Mutating an antibody Fv against a BrnT family toxin

The target is a BrnT family toxin with this sequence: MKIKGIYWDDGNISHCQKHGVSIAEIEYVLHRVEFRIPDPFPNEPRYRTAGETAEGRYVFIVYMEYTKDDEMYLRPISTRYMHRKEIKKYEQFKKTMDKSTN

The starting binder is an antibody Fv: VH: QVKLVQSGAEVKKPGASVKVSCKASGYDIDDYITAWVRQAPGQGLEWIGEIDPGYGLTNYAQKFQGRATMTADTSTSTVYMELSSLRSEDTAVYYCARTPWLLGLFLVWGQGTTVTVSS VL: DIQMTQSPSSLSASVGDRVTITCQASQDISNDLNWYQQKPGKAPKLLIYYKGRRASGVPSRFSGSGSGTDYTFTISSLQPEDIATYYCQQFERYPFTFGGGTKVEIK

Computed backbone of the complex, before any changes:
């Protein structure tokens, strides 16, 4: 999937940073989404993804796909750094998928 | 050795409940999502729901909301699925399956538990 | 819920034949589609995930393709051990849903 960019507006820019993850970190991860799964939210389609920042920190992102002028954007909804338990899940996930792709 | 072993076959009357167990070995159940999928005789596959034992979070298909309950016991490495108010159409083989954290697919399956609902 | 319409419901082919099975989703599923093989009395086995990625240990004769709402599973040269029922499954939206299955038999 090719995206035009990351969409920021008054509704998401402060909320996405309230747990200390910077815009730069969010954009770095969202331009590199390899795997995602739907987020169970009943009223709109959202996705969950995870990734490492350029500095090696682990982030968890809920986002939606957003279309403007026939271009696809990713619109972050919430972000945070992973807890230690989540980092363990992420590392096991990567290990499992590396075996499956070989 | 990653393995899921389920409890044995059950015969139930309409209106009863059944609780199926799924014992994992070779991995920590807190690190993965466990899904439940059923298959009625001669029919296709139907996703019931899933549990993330690490957070105690569950997600059920709307059809089963209110009847299905998924729980986990980390100390015994076992996930449970209980289905209440059984009807004849609940007769099926019930499978547990391990789901990767960020993909909706089923890599490792239990052997299945046959639940028969008859009067 | 996303409906997955799988075709054909059954087919019979000779060893060495190319076999093609299709799934059509009721809405765009953005390549979030898997294919499973199930033999009688056994749990399903993942063959293809994320439209076209082969799971570890799956023979290269199995492949998947497609986009949007239309997806195709292909066995390039049918073997006797490929007698099974094949299912597609989407994971774009909860609840995850399966196609009705395609039973593949040898003539």
């Amino acid at each position: 999937m090719k995206i035009k960019g990351i969409y920021w507006d008054d509704g998401n820019i402060s909320h996405c940073q309230k747990h200390g993850v910077s815009i730069a970190e969010i954009e770095y991860v969202l331009h590199r989404v390899e795997f995602r799964i739907p987020d169970p939210f009943p009223n709109e389609p959202r996705y969950r993804t995870a990734g490492e920042t350029a500095e090696g920190r682990y982030v968890f992102i809920v986002y939606m796909e957003y279309t403007k002028d026939d271009e696809m954007y990713l619109r972050p909804i919430s972000t945070r750094y992973m807890h230690r338990k989540e980092i363990k899940k992420y590392e096991q996930f990567k290990k499992t998928m590396d075996k499956s792709t070989n | 050795q990653v393995k899921l072993v389920q409890s044995g076959a059950e015969v139930k009357k309409p209106g009863a409940s059944v609780k199926v167990s799924c014992k994992a070995s070779g991995y920590d159940i807190d690190d993965y999502i466990t899904a439940w999928v059923r298959q009625a005789p001669g029919q296709g596959l139907e996703w019931i729901g899933e549990i993330d034992p690490g957070y105690g979070l569950t997600n059920y298909a709307q059809k089963f909301q209110g009847r299905a309950t998924m729980t986990a016991d980390t100390s015994t490495s076992t996930v449970y699925m209980e289905l209440s108010s059984l009807r004849s159409e609940d007769t099926a083989v019930y499978y547990c399956a391990r789901t990767p954290w960020l993909l909706g697919l089923f890599l490792v399956w239990g052997q299945g538990t046959t639940v028969t609902v008859s009067s | 819920d996303i409906q997955m319409t799988q075709s054909p419901s059954s087919l019979s082919a000779s060893v060495g034949d190319r076999v093609t099975i299709t799934c059509q989703a009721s809405q765009d599923i953005s390549n979030d589609l898997n294919w499973y093989q199930q033999k009688p009395g056994k749990a399903p086995k993942l063959l293809i995930y994320y439209k076209g990625r082969r799971a570890s240990g799956v023979p290269s004769r199995f492949s998947g393709s497609g986009s949007g709402t239309d997806y195709t599973f292909t066995i390039s040269s049918l073997q006797p051990e490929d007698i099974a029922t094949y299912y597609c499954q989407q994971f774009e939206r909860y609840p995850f849903t399966f196609g009705g299955g395609t039973k593949v038999e040898i003539k």

All structures and binding outcomes here are predictions from a modelled interface, not measurements.

The first round makes L:E92->N in CDR-L3 (H: and L: mark the binder's heavy and light chains, each numbered sequentially, and target residues have no prefix). The glutamate forms a salt bridge with R36, and both hydrogen bonds to Y47 and rests against it. The mutation is likely an improvement, and it enters the parent sequence, the best design so far. Asparagine keeps only the hydrogen bond, while H:W101 gains contact with F93. The salt bridge seems dispensable, perhaps because a neutral amide costs less than a carboxylate to draw away from water.

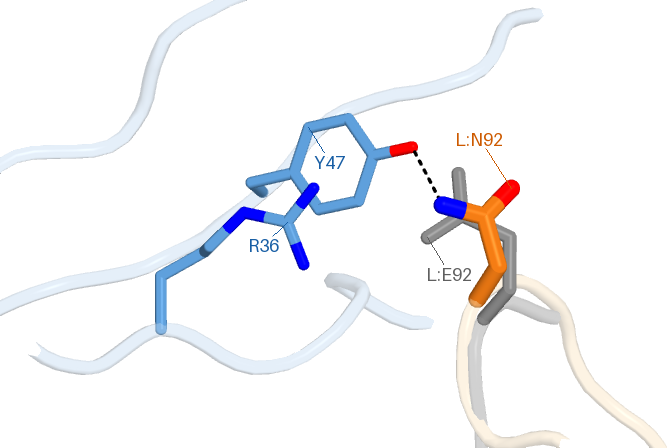
L:E92->N beside R36 and Y47, with the old side chain gray, the new one orange and target residues blue. Each close-up shows one of several predicted models, with close polar atoms joined by dashes; only those that persist from model to model count as bonds in the text.

Next, L:Y49->H changes a framework tyrosine that lies against M97 and T101. With histidine there, the binder is predicted to hold the target less firmly, so tyrosine stays. The smaller ring touches F35, M97 and S100 and hydrogen bonds to S100, and a few other contacts appear nearby. However, H:P100 and H:W101 both lose F93, and L:S56 loses its backbone hydrogen bond with S100. These losses may outweigh the gains.

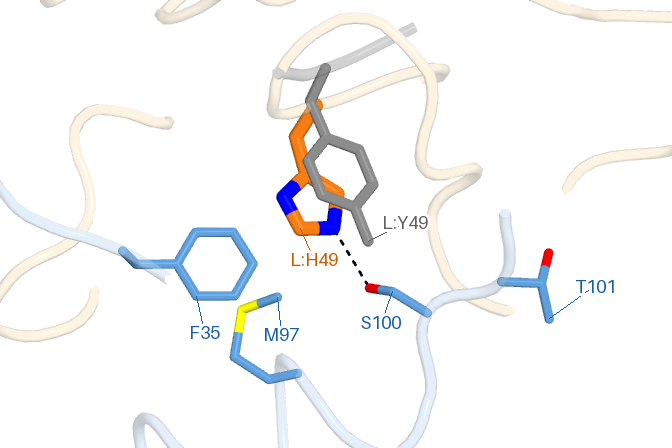
L:Y49->H with target residues F35, M97, S100 and T101.

H:L107->I alters a CDR-H3 leucine that only grazes T96. When it comes to this swap, predicted binding stays about where it was, and the parent sequence is unchanged. Isoleucine also just grazes T96, while H:Y55 loses its hydrogen bond to E86. So marginal a contact probably gives the target little way to distinguish the two isomers.

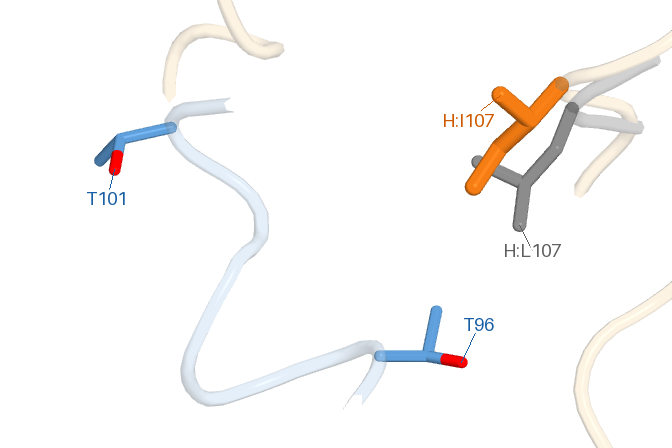
H:L107->I with target residues T96 and T101.

L:F91->Y adds a hydroxyl to a CDR-L3 ring in faint contact with R36 and P38. Carrying it, the binder forms a modelled interaction weaker than that of the parent sequence, so it is dropped. Tyrosine makes the same faint contacts, and L:R53 loses a salt bridge with E34. The hydroxyl may lack a partner, but the local contacts do not explain the result.

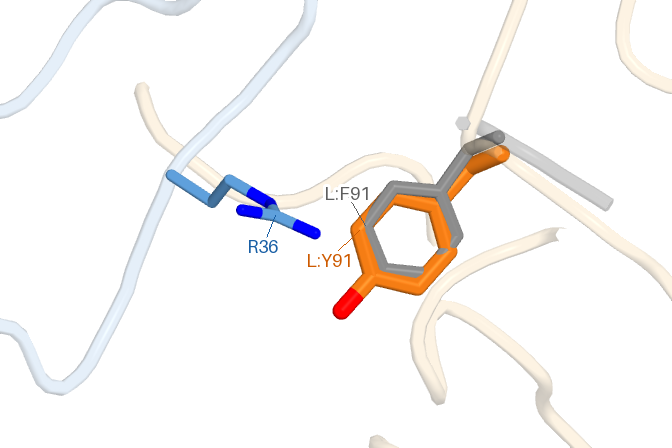
L:F91->Y with target residue R36.

L:S30->L replaces a CDR-L1 serine that scarcely reaches R36 and E65. This is likely a wash, and serine is retained. Leucine does settle against M72, but a hydrophobic contact at what appears to be the rim seems to add little.

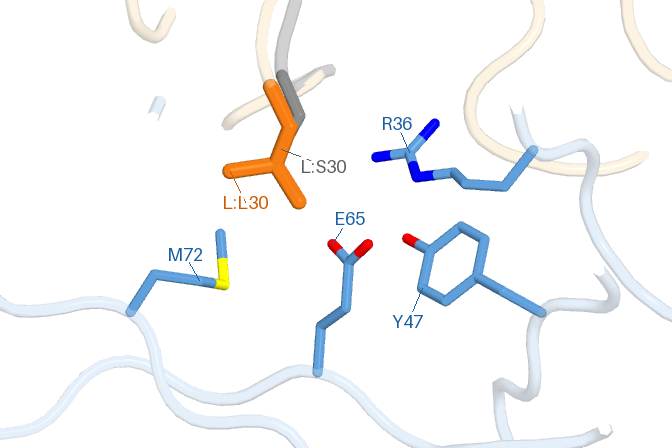
L:S30->L with target residues R36, Y47, E65 and M72.

H:L102->V shortens a CDR-H3 side chain nestled among A50, Y90 and F93. With valine, the binder is expected to hold the target far less firmly, and the mutation is discarded. No reliable bound structure emerges, so there are no new contacts to inspect. Valine is shorter and branches closer to the backbone, and it plausibly cannot fill the hydrophobic space that leucine occupies.

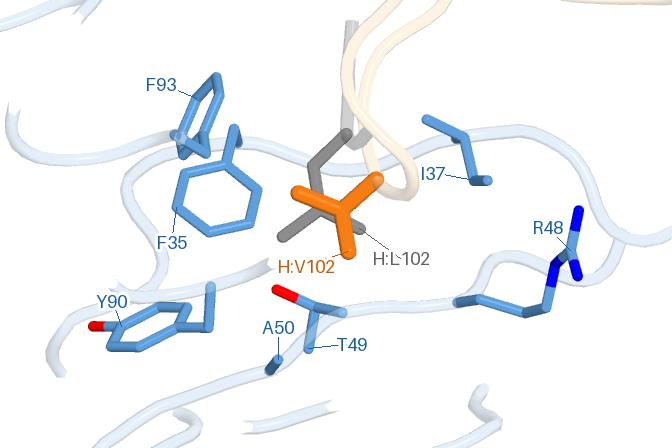
H:L102->V with target residues including A50, Y90 and F93.

L:S56->R/L:R93->T/L:Y94->K changes CDR-L2 and CDR-L3 together. The serine touches S100, shares a backbone hydrogen bond with it and also hydrogen bonds to N102. In CDR-L3, the arginine contacts P45 and hydrogen bonds to Y47, while the tyrosine lies on P38 and P40. For this combination, predicted binding gets far worse, and the parent sequence stands. The complex cannot be modelled with confidence. Aromatic rings fit well against prolines, so losing the tyrosine could be costly, but any of the three mutations may be responsible.

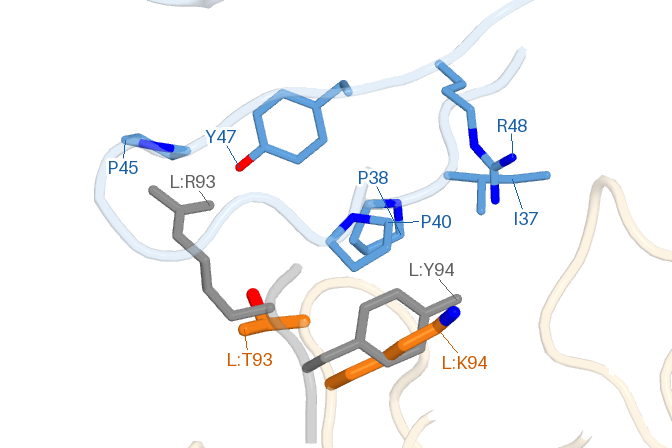
L:R93->T/L:Y94->K with target residues including P38, P40, P45 and Y47.

H:L103->I reshapes a CDR-H3 leucine that touches F35, F93 and M97. Carrying isoleucine, the binder is predicted to interact more strongly than the parent sequence does, and the mutation is carried forward. The new side chain keeps F35 and M97 but leaves F93 in this structure, so added contacts do not explain the gain. Branching at the beta carbon may suit the shape of the loop or of this nonpolar surface.

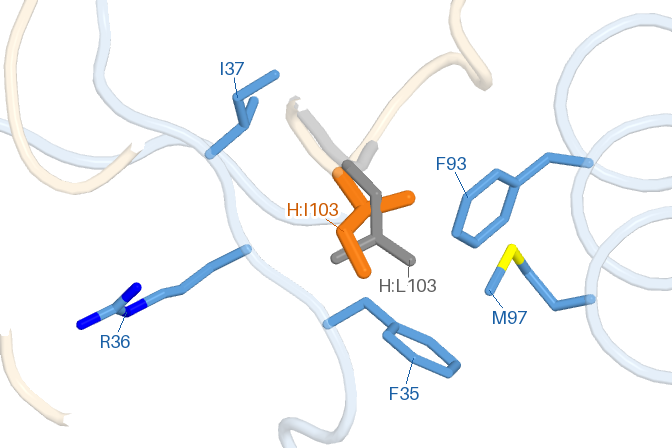
H:L103->I with target residues including F35, F93 and M97.

H:E50->D/H:L107->Y/L:Y49->L spans both chains. The CDR-H2 glutamate brushes R48, the leucine brushes T96 and S100, and the tyrosine rests on M97 and T101. The set is likely a large setback and is not kept. It yields no dependable bound arrangement. Removing L:Y49 is a reasonable suspect given the histidine result, although the shorter acid or the bulkier residue at H:107 could also contribute.

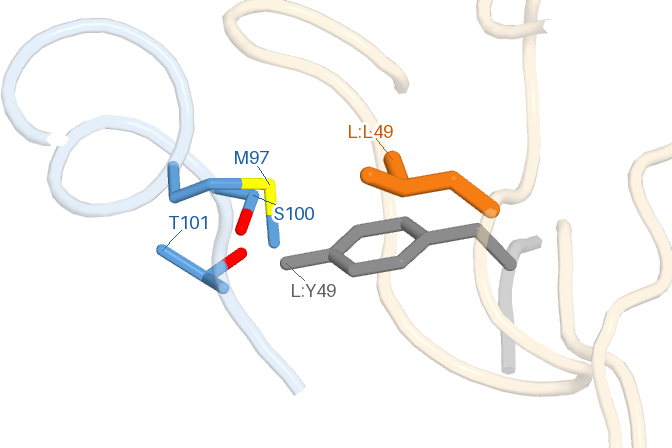
L:Y49->L with target residues M97, S100 and T101.

H:D30->E/H:G54->A/H:L107->D changes three residues that hardly engage the target. The CDR-H1 aspartate sits near K85 and K89, the CDR-H2 glycine near K85, and the leucine near T96 and S100. Here, computed binding gets better, and all three mutations join the parent sequence.

H:E30 forms a salt bridge with K85 and a backbone hydrogen bond to K89, the backbone of H:A54 hydrogen bonds to K85, and H:D107 merely skims T96. H:Y55 gains contact with K85, and H:W101 with M82 and E86. In exchange, the hydrogen bonds from H:Y55 to E86 and from L:S56 to S100 disappear, as does the contact of L:Y49 with T101. Glutamate's longer reach may suit this lysine-rich helix, and alanine may steady its loop, but no single mutation can be credited.

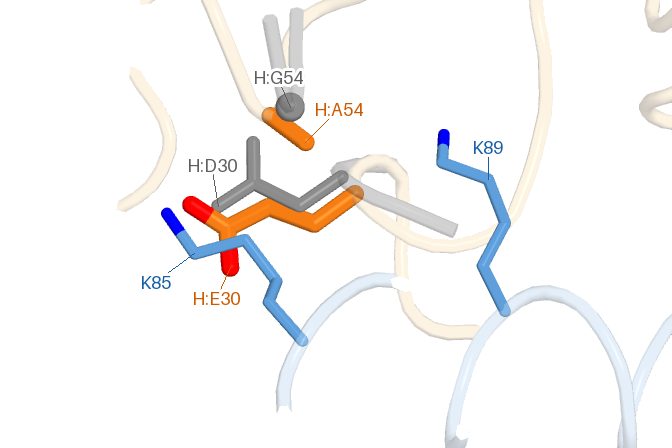
H:D30->E/H:G54->A with target residues K85 and K89.

H:I103->V trims the isoleucine, which in the current parent sequence touches F35, F93 and M97. With valine, the binder is predicted to hold the target about as firmly, and isoleucine stays. Valine reaches the same residues, though H:D31 no longer lies snugly against K88. The tie supports the idea that beta branching matters more than size here. The same residue fares very differently next door at H:102, so each position needs its own reading.

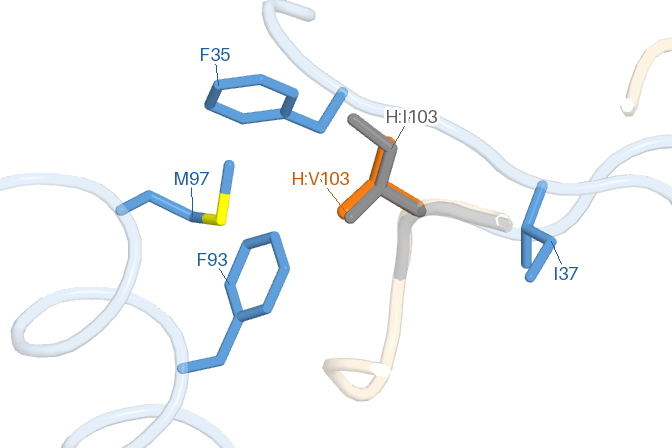
H:I103->V with target residues F35, I37, F93 and M97.

In H:T58->Y/H:L102->V/L:Y49->Q, the CDR-H2 threonine starts out just within reach of F41, the leucine sits among A50, Y90 and F93, and the tyrosine meets M97 and S100. Carrying these mutations, the binder forms a predicted interaction far weaker than that of the parent sequence, and none is adopted. Its placement on the target is too uncertain to interpret. H:L102->V alone has a similar effect in the earlier round and may be enough, which leaves the other two mutations hard to judge.

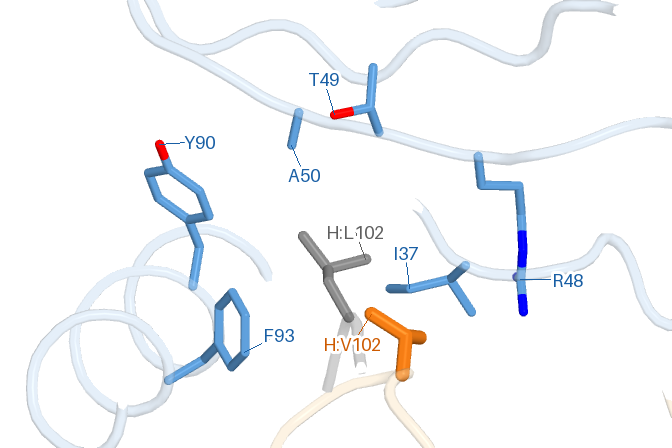
H:L102->V with target residues I37, R48, T49, A50, Y90 and F93.

L:N92->R puts a positive charge in place of the asparagine that hydrogen bonds to Y47. It is likely a wash, so asparagine remains. Arginine keeps the hydrogen bond, leans on Y47 and forms a salt bridge with E65, but it also comes close to the positive R36. Elsewhere, H:L102 gains a backbone hydrogen bond with R36, and L:R53 touches F35. With both R36 and E65 nearby, either charge at L:92 may meet repulsion as well as attraction, which could be why neither beats the neutral amide.

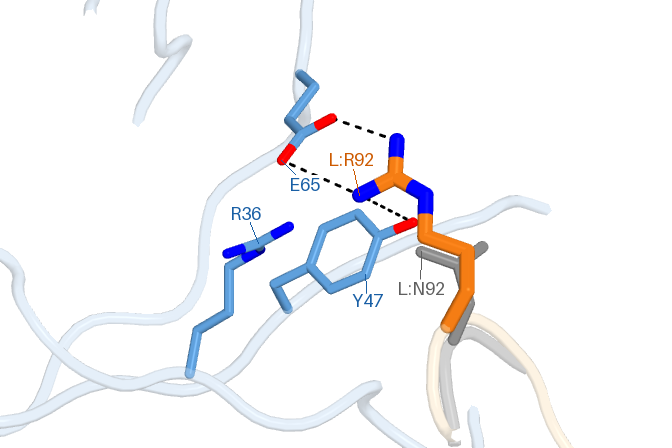
L:N92->R with target residues R36, Y47 and E65.

H:D31->L/H:Y32->F/H:W101->F removes polar groups from CDR-H1 and CDR-H3. The aspartate touches K88 and Q92 and forms a salt bridge with K88. The tyrosine rests on Q92 and hydrogen bonds to Q92 and T96, and the tryptophan spans F60, M82, E86, K89, Y90 and F93. With all three replaced, the binder is expected to hold the target far less firmly, and the parent sequence is kept.

H:L31 touches K88 and K89 but cannot pair with their charges, and H:F32 touches Q92 without the hydrogen bonds. H:F101 gives up M82 and E86 while picking up F35, I37 and A50. H:D28 also loses its salt bridge with K88, and H:E30 its backbone bond to K89. The new nonpolar contacts probably fail to replace the polar network along the helix, though each mutation's share is unknown.

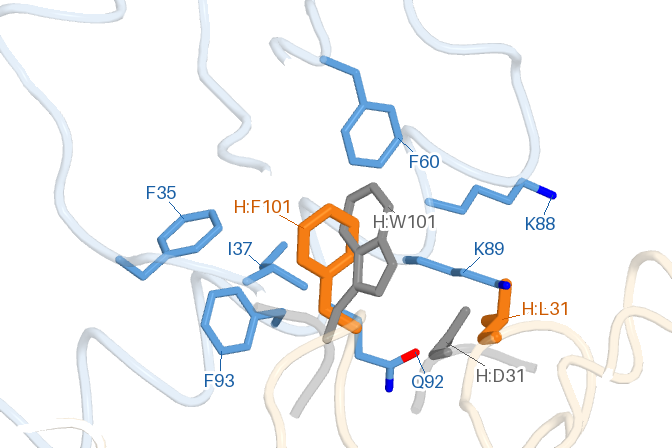
H:D31->L/H:W101->F with target residues including F60, K88, K89, Q92 and F93.

H:P100->V replaces a CDR-H3 proline that sits against F93 and M97. For this mutation, modelled binding gets far worse, so proline stays. Valine touches F93 and T96. Some contacts appear elsewhere, including a hydrogen bond from L:Y49 to S100, but H:I103 loses M97, H:Y55 loses K85 and H:Y32 loses its hydrogen bond to T96. Proline restricts the backbone, and such scattered changes suggest that it helps hold CDR-H3 in a shape that seats the surrounding residues.

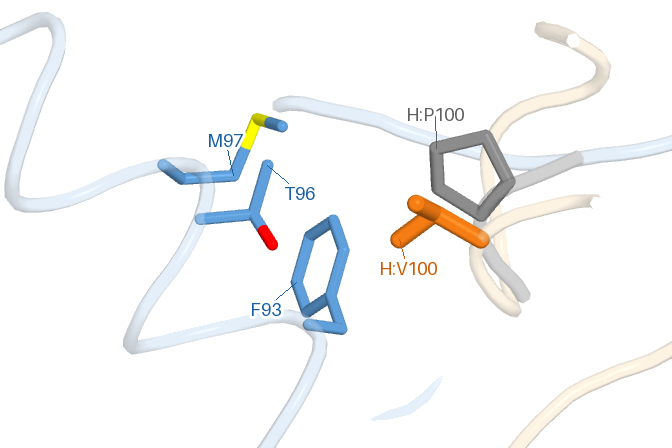
H:P100->V with target residues F93, T96 and M97.

H:A54->Q/H:L102->Y/L:R54->H changes the alanine whose backbone bonds to K85, the leucine among A50, Y90 and F93, and a CDR-L2 arginine that skirts S100. Carrying them, the binder is predicted to interact far more weakly than the parent sequence does, and they are set aside. H:Q54 touches K85 and hydrogen bonds to its backbone, and L:H54 still skirts S100. H:Y102 lies against I37 and R48 instead of leucine's partners, while H:W101 gains I37, T49 and A50. CDR-H1 loses the links from H:D28 to K88, H:D31 to Q92 and H:Y32 to T96. Tyrosine may be too large for the leucine's site and so shift the binder, although this round does not isolate it.

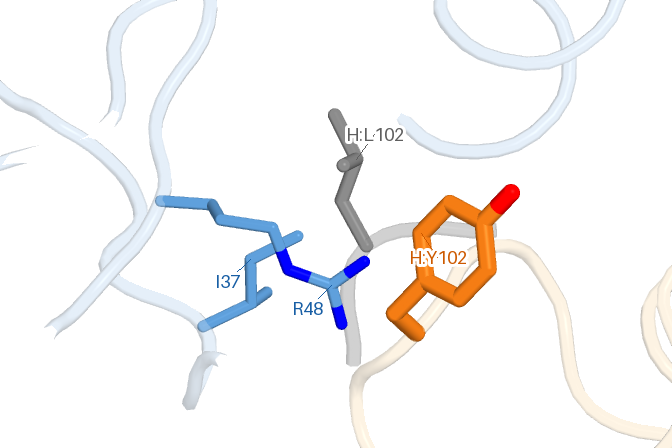
H:L102->Y with target residues I37 and R48, the old binder laid onto the new pose.

The best design overall carries H:D30->E/H:G54->A/H:L103->I/H:L107->D/L:E92->N. It is predicted to bind far better than the starting design, and its interface is modelled with confidence. Its sequence is: VH: QVKLVQSGAEVKKPGASVKVSCKASGYDIEDYITAWVRQAPGQGLEWIGEIDPAYGLTNYAQKFQGRATMTADTSTSTVYMELSSLRSEDTAVYYCARTPWLIGLFDVWGQGTTVTVSS VL: DIQMTQSPSSLSASVGDRVTITCQASQDISNDLNWYQQKPGKAPKLLIYYKGRRASGVPSRFSGSGSGTDYTFTISSLQPEDIATYYCQQFNRYPFTFGGGTKVEIK

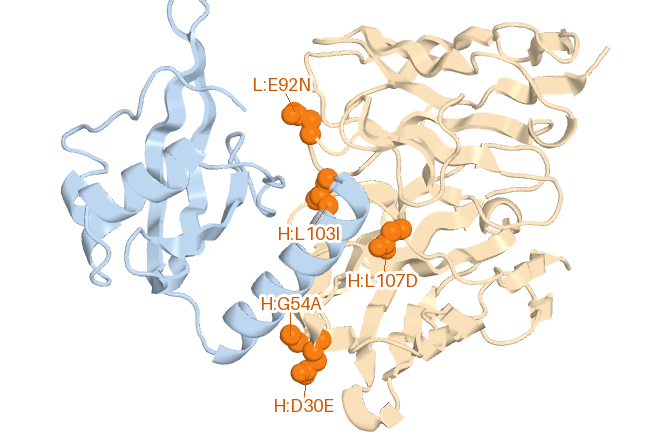
The whole final complex, with the target pale blue, the binder pale orange and side chains that differ from the start as orange spheres.

Against this target, the predictions favor a closely fitted hydrophobic CDR-H3 on the surface formed by F35, A50, F60, Y90, F93 and M97. That means proline at H:100, leucine at H:102 and a beta-branched isoleucine or valine at H:103. Tryptophan at H:101 makes broad contacts, though it is never changed alone.

Beside that core, the predictions favor acids and hydrogen bonding groups facing the target's helix: H:D28 and H:D31 at K88, H:E30 at K85, H:D52 at K89, and H:Y32 at Q92 and T96. Support for these comes from modelled contacts and combined mutations. On the light chain, they favor tyrosine at L:49, phenylalanine at L:91 and asparagine or arginine over glutamate at L:92, while the best design keeps the rings of L:Y94 and L:F96 on the loop around P38.

The changes to avoid, by these predictions, are valine at H:100 or H:102, histidine at L:49 and tyrosine at L:91. Less certainly, so are a bulky ring at H:102 and the removal of polar groups from CDR-H1. Hydrophobic swaps at the fringe, such as leucine at L:30 or isoleucine at H:107, are expected to gain little.